Target, an NAD(FAD)-dependent dehydrogenase from Clostridia: MKRELTCIICPRGCLLTAEVENGTVTVRGNGCPRGVTYAETECTHPRRTVTSTVRVSNRENTMVSVKTREPVDKADMFKVIERLRAAAVSAPVAIGDIVLADVCGTDIVATKEID

Starting design, a 75-residue minibinder: QNHHLGMSEKELEEIMKLFEELKQGKITPEELIDEGADILPKAKIADIIVFVDEDKKEKKYFLIIIKGNKMMIMN

Predicted structure:
């Protein structure tokens, strides 16, 4: 698996390329040696809770915050992100409502109320 | 090398300030997401995503900003 990451060790950011194969992480980047450690950490375990947003389809320019109810495997976190980017929910939304069910082993629940 | 994902340096500084507050325990991930959405117009920036690593008794936070096929990760 290959990823491009923007290093956050300094405010300007450097583009890093990280490849993960058989549990081994290979990092390439320009002018940011501390970015190697950063990218290696970002490409390995453990499980993570994802907090993000989903569009509210029947309200203009409105997003609702959501999170994974249970942590997901790091390898699945971008699958969760892809699902959330494609999803929408209709208002009203209550805290705790399931916005998407059974995404990578967890439901996605709302963390904010939208009337 | 200065890949801002279309953010101004001021916008990036404001998001980084929120992220520092999150790491200090002053705000929740949900609060960061809500406030960050006000800083970065939704139409121009895909998502502000916060991850929490709870496996080791200490919360570690990762902020991911995604626009199109590009991403920026903060730790």
């Amino acid at each position: 698996m290959k990823r491009e990451l923007t290093c956050i060790i300094c405010p300007r950011g450097c583009l890093l390329t990280a490849e993960v194969e058989n549990g081994t992480v290979t990092v390439r980047g320009n002018g940011c040696p501390r970015g190697v450690t950063y990218a290696e950490t970002e490409c390995t375990h453990p499980r993570r809770t994802v907090t993000s947003t989903v569009r509210v389809s029947n309200r203009e320019n409105t997003m609702v915050s959501v999170k994974t109810r249970e942590p997901v495997d790091k390898a699945d976190m971008f699958k969760v992100i892809e699902r959330l980017r494609a999803a929408a929910v209709s208002a009203p939304v209550a805290i705790g409502d399931i916005v998407l069910a059974d995404v990578c082993g967890t439901d996605i629940v709302a963390t904010k109320e939208i009337d | 090398q200065n890949h801002h994902l279309g953010m101004s340096e001021k916008e990036l500084e404001e998001i980084m300030k929120l992220f520092e507050e999150l790491k200090q325990g002053k705000i929740t991930p949900e609060e960061l997401i809500d406030e960050g959405a006000d800083i970065l117009p939704k139409a121009k920036i895909a998502d502000i995503i916060v991850f929490v690593d709870e496996d080791k008794k200490e919360k570690k936070y990762f902020l991911i900003i995604i626009k199109g096929n590009k991403m920026m990760i903060m730790n």

All structures and binding effects described here were predicted by computation, and none was measured in an experiment.

## Round 1: Glu30 and Val50

The binder mutations p.Glu30Gln and p.Val50Asn were predicted to be strongly deleterious relative to the starting design. Glu30, in helix 2, had rested against target Thr111, while Val50, in strand 1, had shared a backbone hydrogen bond with target Thr51. The variant could not be placed reliably on the target. Asparagine suits a β-strand less well than valine and may have disturbed the pairing, although the two mutations were not tested separately.

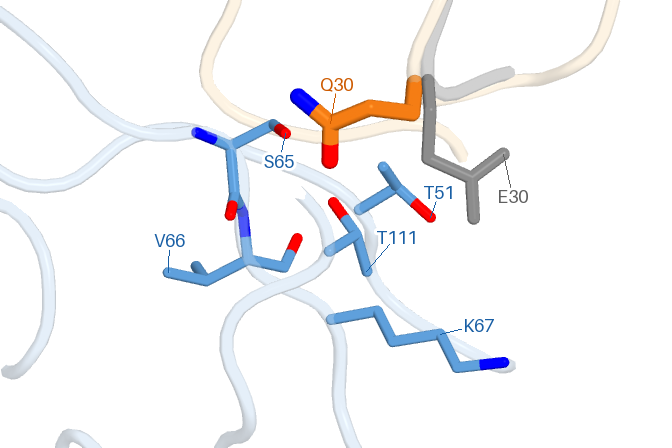
Binder p.Glu30Gln is laid onto the earlier pose, with the old side chain in gray, the new one in orange and target residues, including Lys67 and Thr111, in blue. Throughout, dashed lines are the polar contacts of just the one model drawn; some don't hold up in repeat predictions, and the text doesn't count them.

## Round 2: Glu9 and Met71

Together, p.Glu9Tyr and p.Met71Asn were predicted to be neutral, and the starting design was kept. Binder position 9, in helix 1, had no stable contact with the target in either form. In strand 3, Met71 had lain against target Phe78, which the shorter, polar asparagine only grazed. Binder Glu54 gained hydrogen bonds to target Arg47 and Thr49, possibly offsetting that loss.

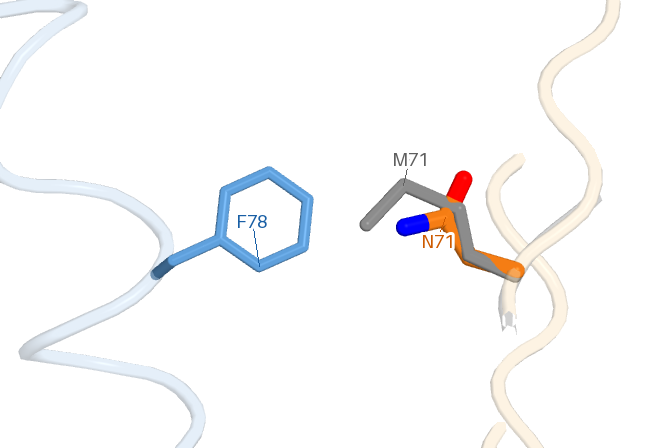
Binder p.Met71Asn is shown beside target Phe78, with the old binder laid onto the new pose.

## Round 3: Ile33 and Asn75

The variant with p.Ile33His and p.Asn75Val came out behind the starting design in the prediction. Ile33, in binder helix 2, had covered target Thr51 and Ser52, whereas the terminal Asn75 had made no lasting contact. No dependable binding arrangement emerged. A rigid, more polar imidazole may have fitted poorly where an aliphatic side chain had met the target strand.

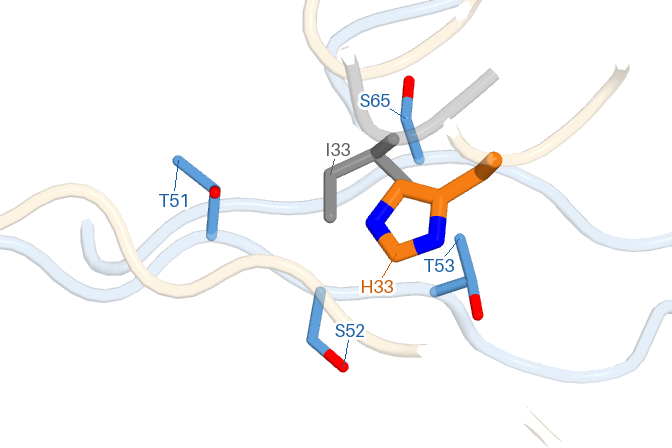
Binder p.Ile33His is shown with target Thr51, Ser52, Thr53 and Ser65.

## Round 4: Asp34 and Lys42

The prediction was neutral for p.Asp34Asn with p.Lys42Arg, and neither was retained. In binder helix 2, Asp34 had leaned on target Lys112, but the uncharged asparagine only brushed that residue and target Ser65. Arginine at position 42 lost the lysine's faint contact with target Asn61. The binder also shifted, and its Glu54 reached target Arg47, Thr49 and Pro71, perhaps in compensation.

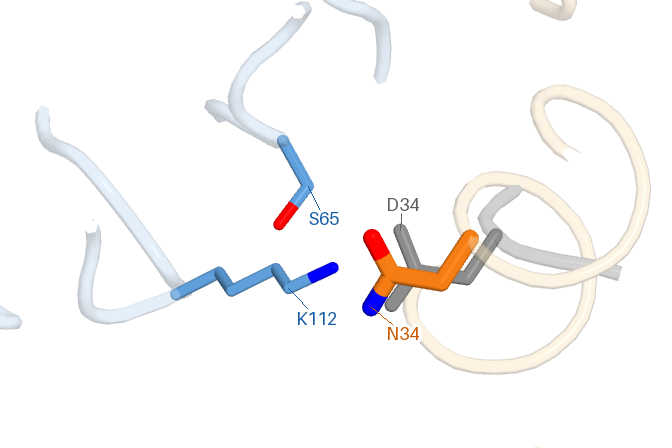
Binder p.Asp34Asn appears with target Ser65 and Lys112.

## Round 5: Phe51 and Phe62

Combining p.Phe51Arg and p.Phe62Glu was predicted to be deleterious against the starting design. Phe51, in binder strand 1, had nestled among target Arg48, Val50 and Met77, and Phe62, in strand 2, had just reached the same arginine. The modelled complex became uncertain. Replacing both aromatic rings with charged groups probably removed useful nonpolar surface, and may have put a positive charge beside target Arg48.

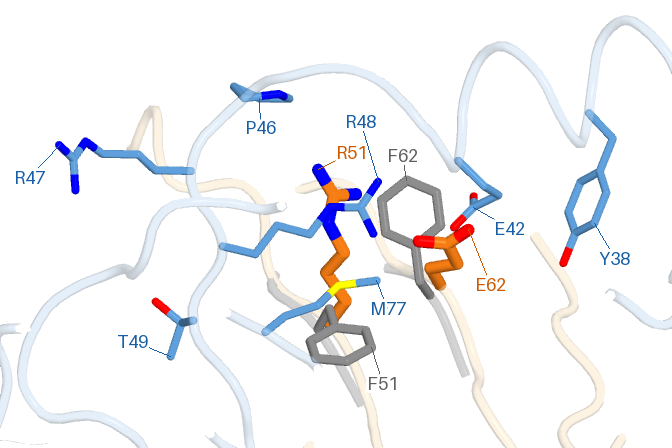
Binder p.Phe51Arg and p.Phe62Glu are laid onto the earlier pose near target residues including Glu42, Arg48 and Met77.

## Round 6: Gln1 and His4

With p.Gln1Ala and p.His4Trp, the variant came out level in the prediction, leaving the starting design as the best design so far. Both positions lay in the binder's N-terminal loop and had no persistent target contact before or after. Binder Glu54 again picked up hydrogen bonds to target Arg47 and Thr49, without an evident advantage.

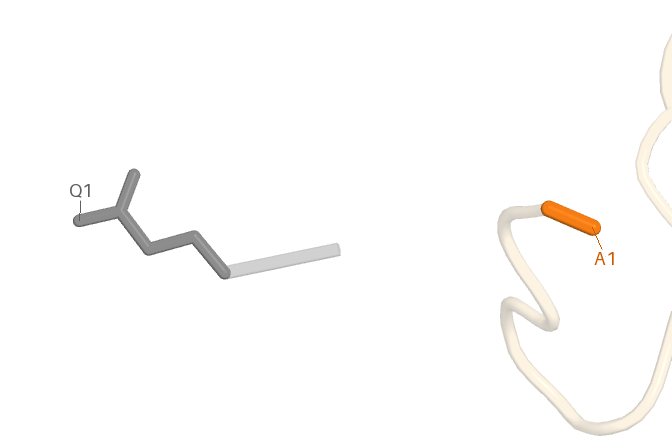
Binder p.Gln1Ala is shown with the old binder laid onto the new pose and no target residue near enough to draw.

## Round 7: His3 and Asp34

The pair p.His3Tyr and p.Asp34Glu was predicted to be deleterious and was dropped. Binder His3 had made no regular contact with the target, while Asp34 had sat against target Lys112. Glutamate keeps the charge and adds one methylene, so its extra reach may have been awkward. However, the variant had no reliable placement, and the contacts did not explain the result.

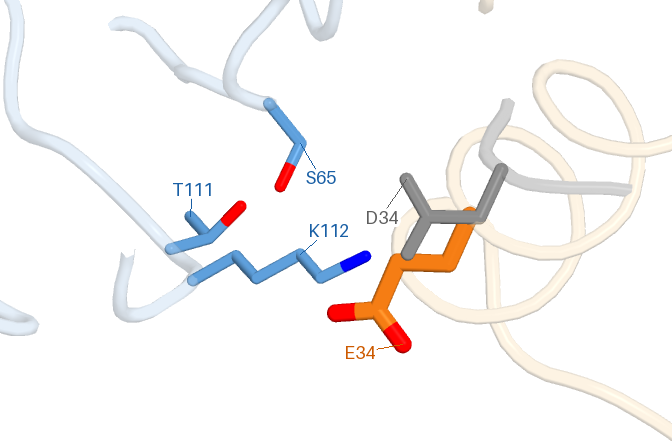
Binder p.Asp34Glu is shown with target Ser65, Thr111 and Lys112.

## Round 8: Pro29 and Ile64

Introducing p.Pro29His and p.Ile64Lys left the variant far behind the starting design in the prediction. Pro29, in binder helix 2, had pressed against target Thr51, and Ile64, in strand 2, had skimmed target Met77. No convincing complex was obtained. Histidine may have crowded the target strand, or lysine may have brought a charge into nonpolar surroundings.

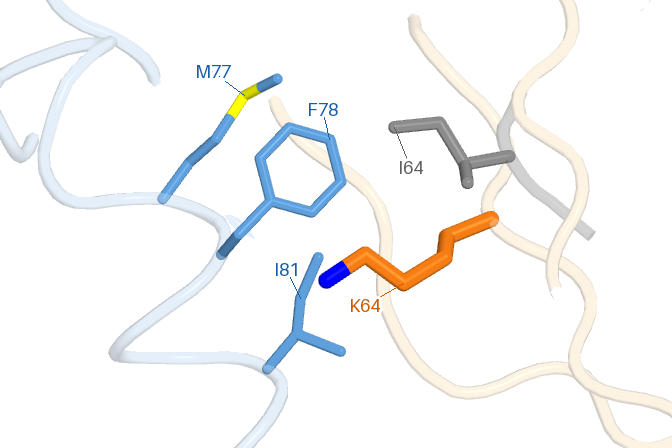
Binder p.Ile64Lys is laid onto the earlier pose beside target Met77, Phe78 and Ile81.

## Round 9: Phe62 and Lys70

The mutations p.Phe62Met and p.Lys70Ser were deleterious in the prediction, so the starting design stayed. Binder Phe62 had made only marginal contact with target Arg48, and Lys70, in strand 3, had no steady partner on the target. The variant's position was uncertain, and such sparse contacts offered no explanation. An effect on the binder's own sheet was one possibility.

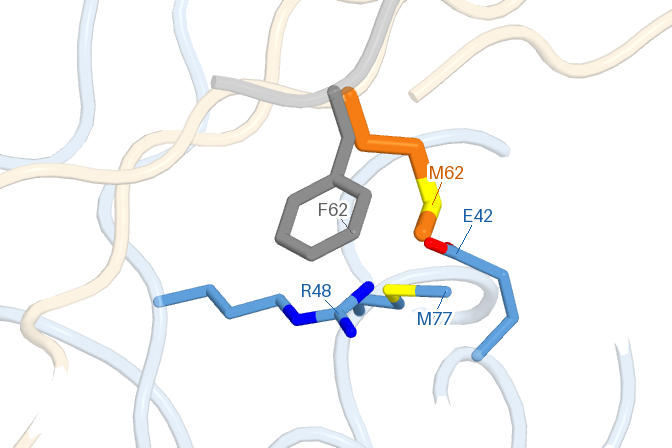
Binder p.Phe62Met is laid onto the earlier pose with target Glu42, Arg48 and Met77.

## Round 10: Pro29 and Met72

A variant carrying p.Pro29Tyr and p.Met72Leu came out behind the starting design in the prediction. Binder Pro29 had met target Thr51, whereas Met72, in strand 3, had no stable part in the interface. As in round 8, a large ring at position 29 coincided with an unreliable complex. This suggested limited room there, although each variant carried a second mutation.

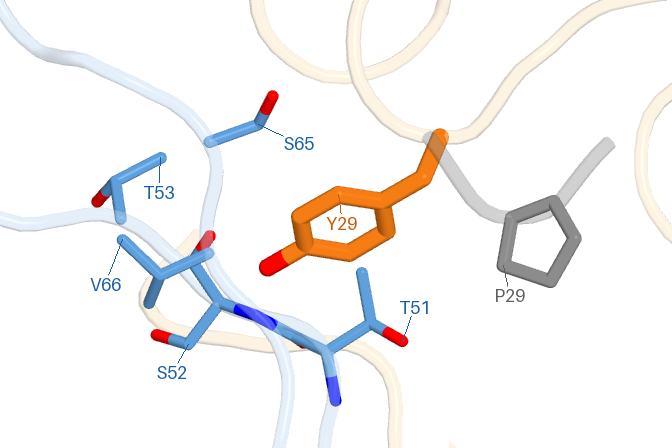
Binder p.Pro29Tyr is laid onto the earlier pose near target residues including Thr51, Ser52 and Ser65.

## Round 11: Ile33 and Pro41

The combination of p.Ile33Val and p.Pro41Ile was predicted to be strongly beneficial and became the best design so far. In binder helix 2, the smaller Val33 kept the contacts with target Thr51 and Ser52 and added Thr53. Ile41 settled against target Met63, whereas proline had made no lasting contact. Valine may have let the helix sit closer, and isoleucine offered nonpolar surface and a backbone amide suited to a helix, but neither mutation was tested alone.

The binder also moved. Its Asp34 formed a salt bridge with target Lys112, Ala37 met target Met63, and Ile48 met target Leu84. Along strand 1, Ile49 left target Ile81, Phe51 left target Arg48, and Val50 lost its backbone pairing with target Thr51.

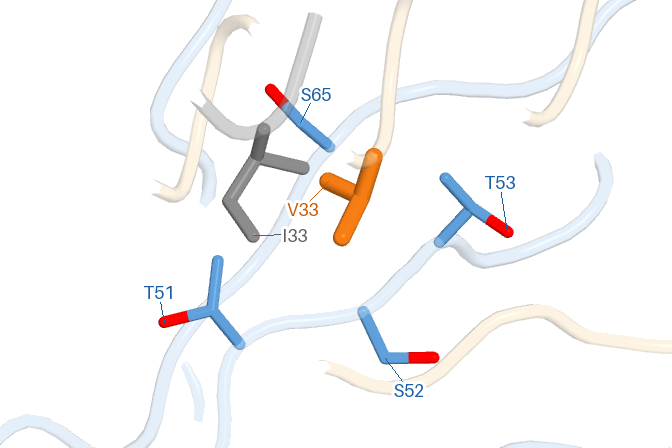
Binder p.Ile33Val is shown with target Thr51, Ser52, Thr53 and Ser65.

## Round 12: Gly68 and Met71

Added to the round 11 design, p.Gly68Ile and p.Met71Arg were predicted to be strongly deleterious and were discarded. The backbone of Gly68, in a binder loop, had hydrogen-bonded to target Arg85, which isoleucine scarcely reached. Arg71 lost the methionine's contact with target Phe78, and the binder shifted, giving up contacts with target Ser52, Asn61 and Met63. The loop may have needed a conformation that glycine adopts easily, though the new charge could also have contributed.

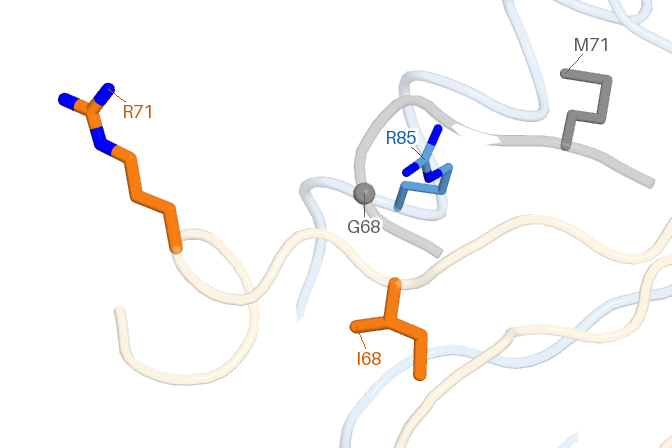
Binder p.Met71Arg and p.Gly68Ile are shown with target Arg85, with the old binder laid onto the new pose.

## Round 13: Ile49 and Asp53

With p.Ile49Asn and p.Asp53Val, the variant came out ahead of the round 11 design in the prediction, and both mutations were carried forward. In binder strand 1, Ile49 had made a backbone hydrogen bond to target Ser52, and Asp53 had paired with the backbone of target Thr49. Asn49 now lay against target Arg85 and hydrogen-bonded to it. Val53 occupied the patch of target Arg48, Val50 and Met77 that binder Phe51 had held at the start.

The strand had slid along the target, and binder Val50 took over the bond to target Ser52. In helix 2, Asp34 exchanged target Lys112 for Ser65, and Ile41 exchanged target Met63 for Asn61. The gain plausibly came from matching a nonpolar, strand-favoring valine to a largely nonpolar patch and an amide to an arginine, though their shares were not separated.

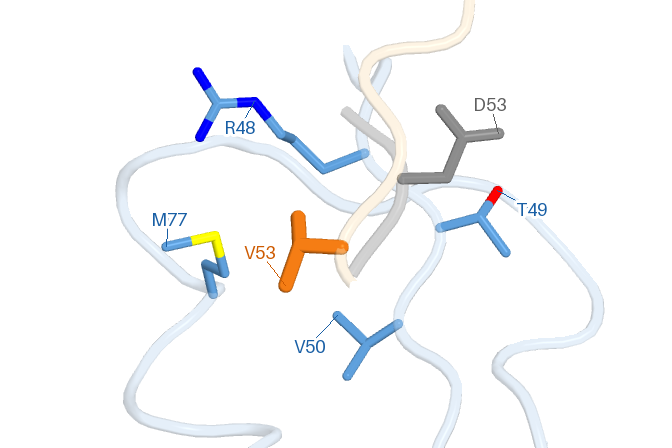
Binder p.Asp53Val is shown with target Arg48, Thr49, Val50 and Met77, with the old binder laid onto the new pose.

## Round 14: Asp38 and Phe51

The mutations p.Asp38Lys and p.Phe51Thr were predicted to be neutral, so the round 13 design remained the best design so far. Binder Phe51 had by then spanned target Ser52, Ile81, Leu84 and Arg85. Threonine reached only Ser52 and Ile81, but hydrogen-bonded to the serine. In helix 2, Lys38 put a like charge near target Lys112, where aspartate had made no steady contact, while binder Asp34 regained its salt bridge to that lysine. These changes, along with rearranged hydrogen bonds, appeared to cancel out.

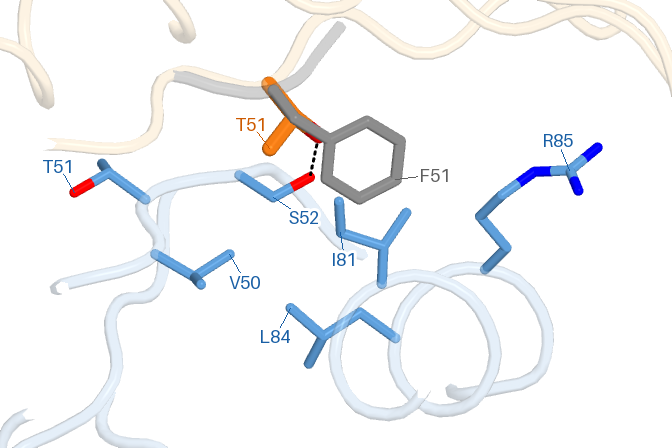
Binder p.Phe51Thr is shown among target residues including Ser52, Ile81, Leu84 and Arg85.

## Round 15: Asp38 and Ala46

Pairing p.Asp38Lys with p.Ala46Lys put the variant far behind the best design so far in the prediction. Neither binder Asp38 nor the loop residue Ala46 had held a stable target contact, and the variant could not be positioned with confidence. Because Lys38 had been tolerated in round 14, suspicion fell on Lys46, or on the combined positive charge near a target surface rich in arginine and lysine.

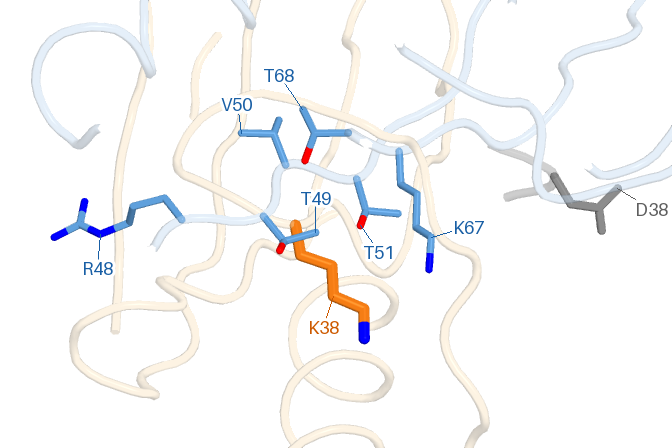
Binder p.Asp38Lys is laid onto the earlier pose, with target residues including Arg48, Thr51 and Lys67.

## Round 16: Asn49 and Glu58

For p.Asn49His with p.Glu58Gln, the predicted effect was neutral, and the round 13 design was kept. Binder His49 stayed against target Arg85 but traded the asparagine's hydrogen bond for bonds to target Ser52 and the Thr53 backbone. Loop position 58 had no lasting contact either way. Binder Asp34 recovered its salt bridge with target Lys112, while Asp55 lost one with target Arg47. Position 49 thus seemed to accept more than one polar side chain.

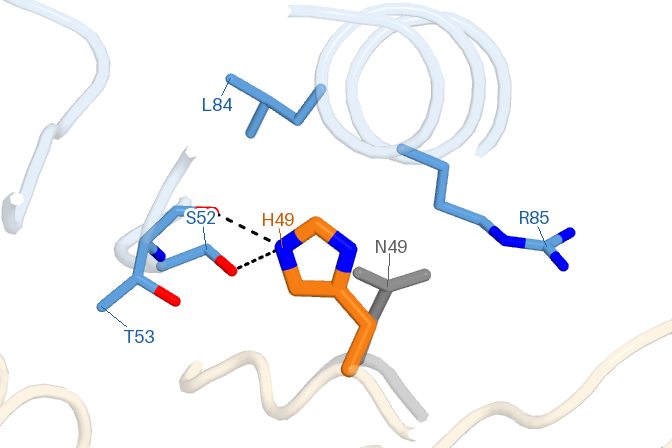
Binder p.Asn49His appears with target Ser52, Thr53, Leu84 and Arg85.

## Round 17: Val33 and Val53

Together, p.Val33Tyr and p.Val53Ile were predicted to be strongly deleterious relative to the best design so far. Binder Tyr33 still covered target Thr51, Ser52 and Thr53 and added a hydrogen bond to the Thr51 backbone, while Ile53 kept the valine's partners. The losses lay elsewhere: binder Ala37 left target Met63, Asn49 lost its hydrogen bond to target Arg85, and Asp55 no longer rested on target Arg47. The extra bulk may have held neighboring parts of the interface apart.

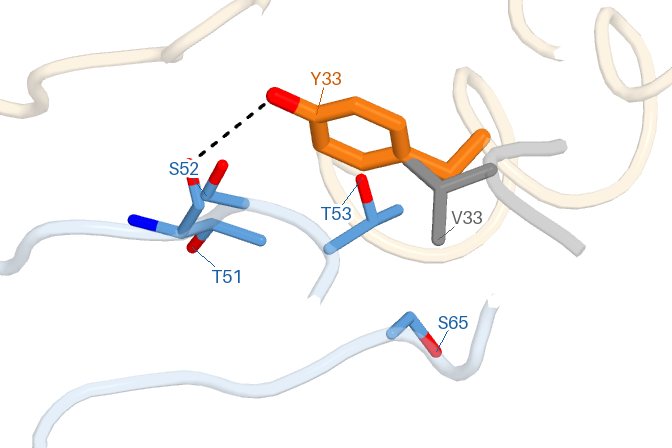
Binder p.Val33Tyr is shown with target Thr51, Ser52, Thr53 and Ser65.

## Round 18: Val50 and Gly68

The variant with p.Val50Ser and p.Gly68Pro came out far behind the best design so far in the prediction. Binder Ser50 preserved the backbone hydrogen bond to target Ser52, but Pro68 lost the glycine's bond to target Arg85 and hardly met that residue. Binder Asn49 also parted from that arginine, and Asp55 no longer lay against target Arg47. Proline's rigid backbone may have distorted the loop, consistent with round 12, although serine could also have destabilized strand 1.

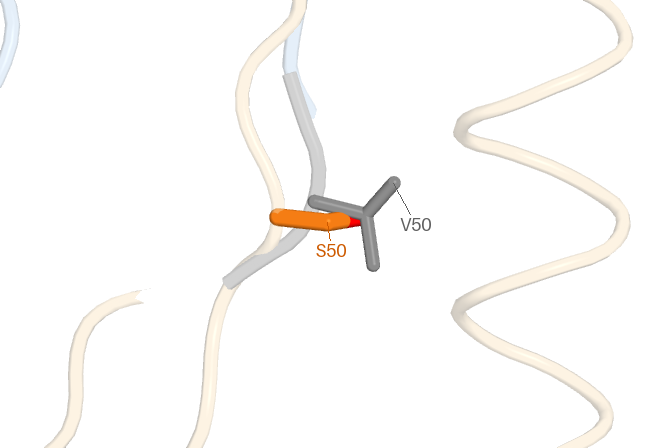
Binder p.Val50Ser is shown with no target residue near enough to draw.

## The resulting design

The best design overall came from round 13 and carried p.Ile33Val, p.Pro41Ile, p.Ile49Asn and p.Asp53Val. It came out far ahead of the starting design in the prediction, with a confidently modelled interface.

Its sequence: QNHHLGMSEKELEEIMKLFEELKQGKITPEELVDEGADILIKAKIADINVFVVEDKKEKKYFLIIIKGNKMMIMN

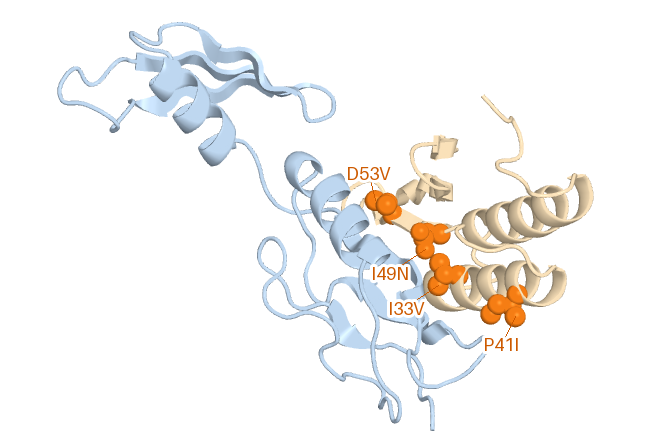
The whole final complex is shown with the target in pale blue, the binder in pale orange and the side chains that differ from the start as orange spheres.

## What the predictions favored

The predictions favored a binder strand paired with the target's Arg47 to Ser52 segment through the backbones of binder Val50, Val52, Glu54 and Lys56. Nonpolar Val53 suited target Arg48, Val50 and Met77, and Phe51 covered target Ile81 and Leu84, although threonine was tolerated there. At either end, polar Asn49 or His49 met target Arg85, and acidic Asp55 formed salt bridges with target Arg47 and Arg48.

On binder helix 2, they favored compact Pro29 and Val33 against the target strand, with Ala37 and Ile41 near target Met63 and Asn61. Acidic Glu30 and Asp34 engaged target Lys67 and Ser65, respectively. Elsewhere, flexible Gly68 offered its backbone to target Arg85, and nonpolar Ile64 and Met71 covered target Phe78.

The predictions argued against large rings at binder positions 29 and 33, replacing Gly68, putting polar residues in place of Val50, and adding charge at nonpolar sheet positions or lysines at both 38 and 46. Every mutation was tried as part of a pair, so these preferences for single positions remained inferences.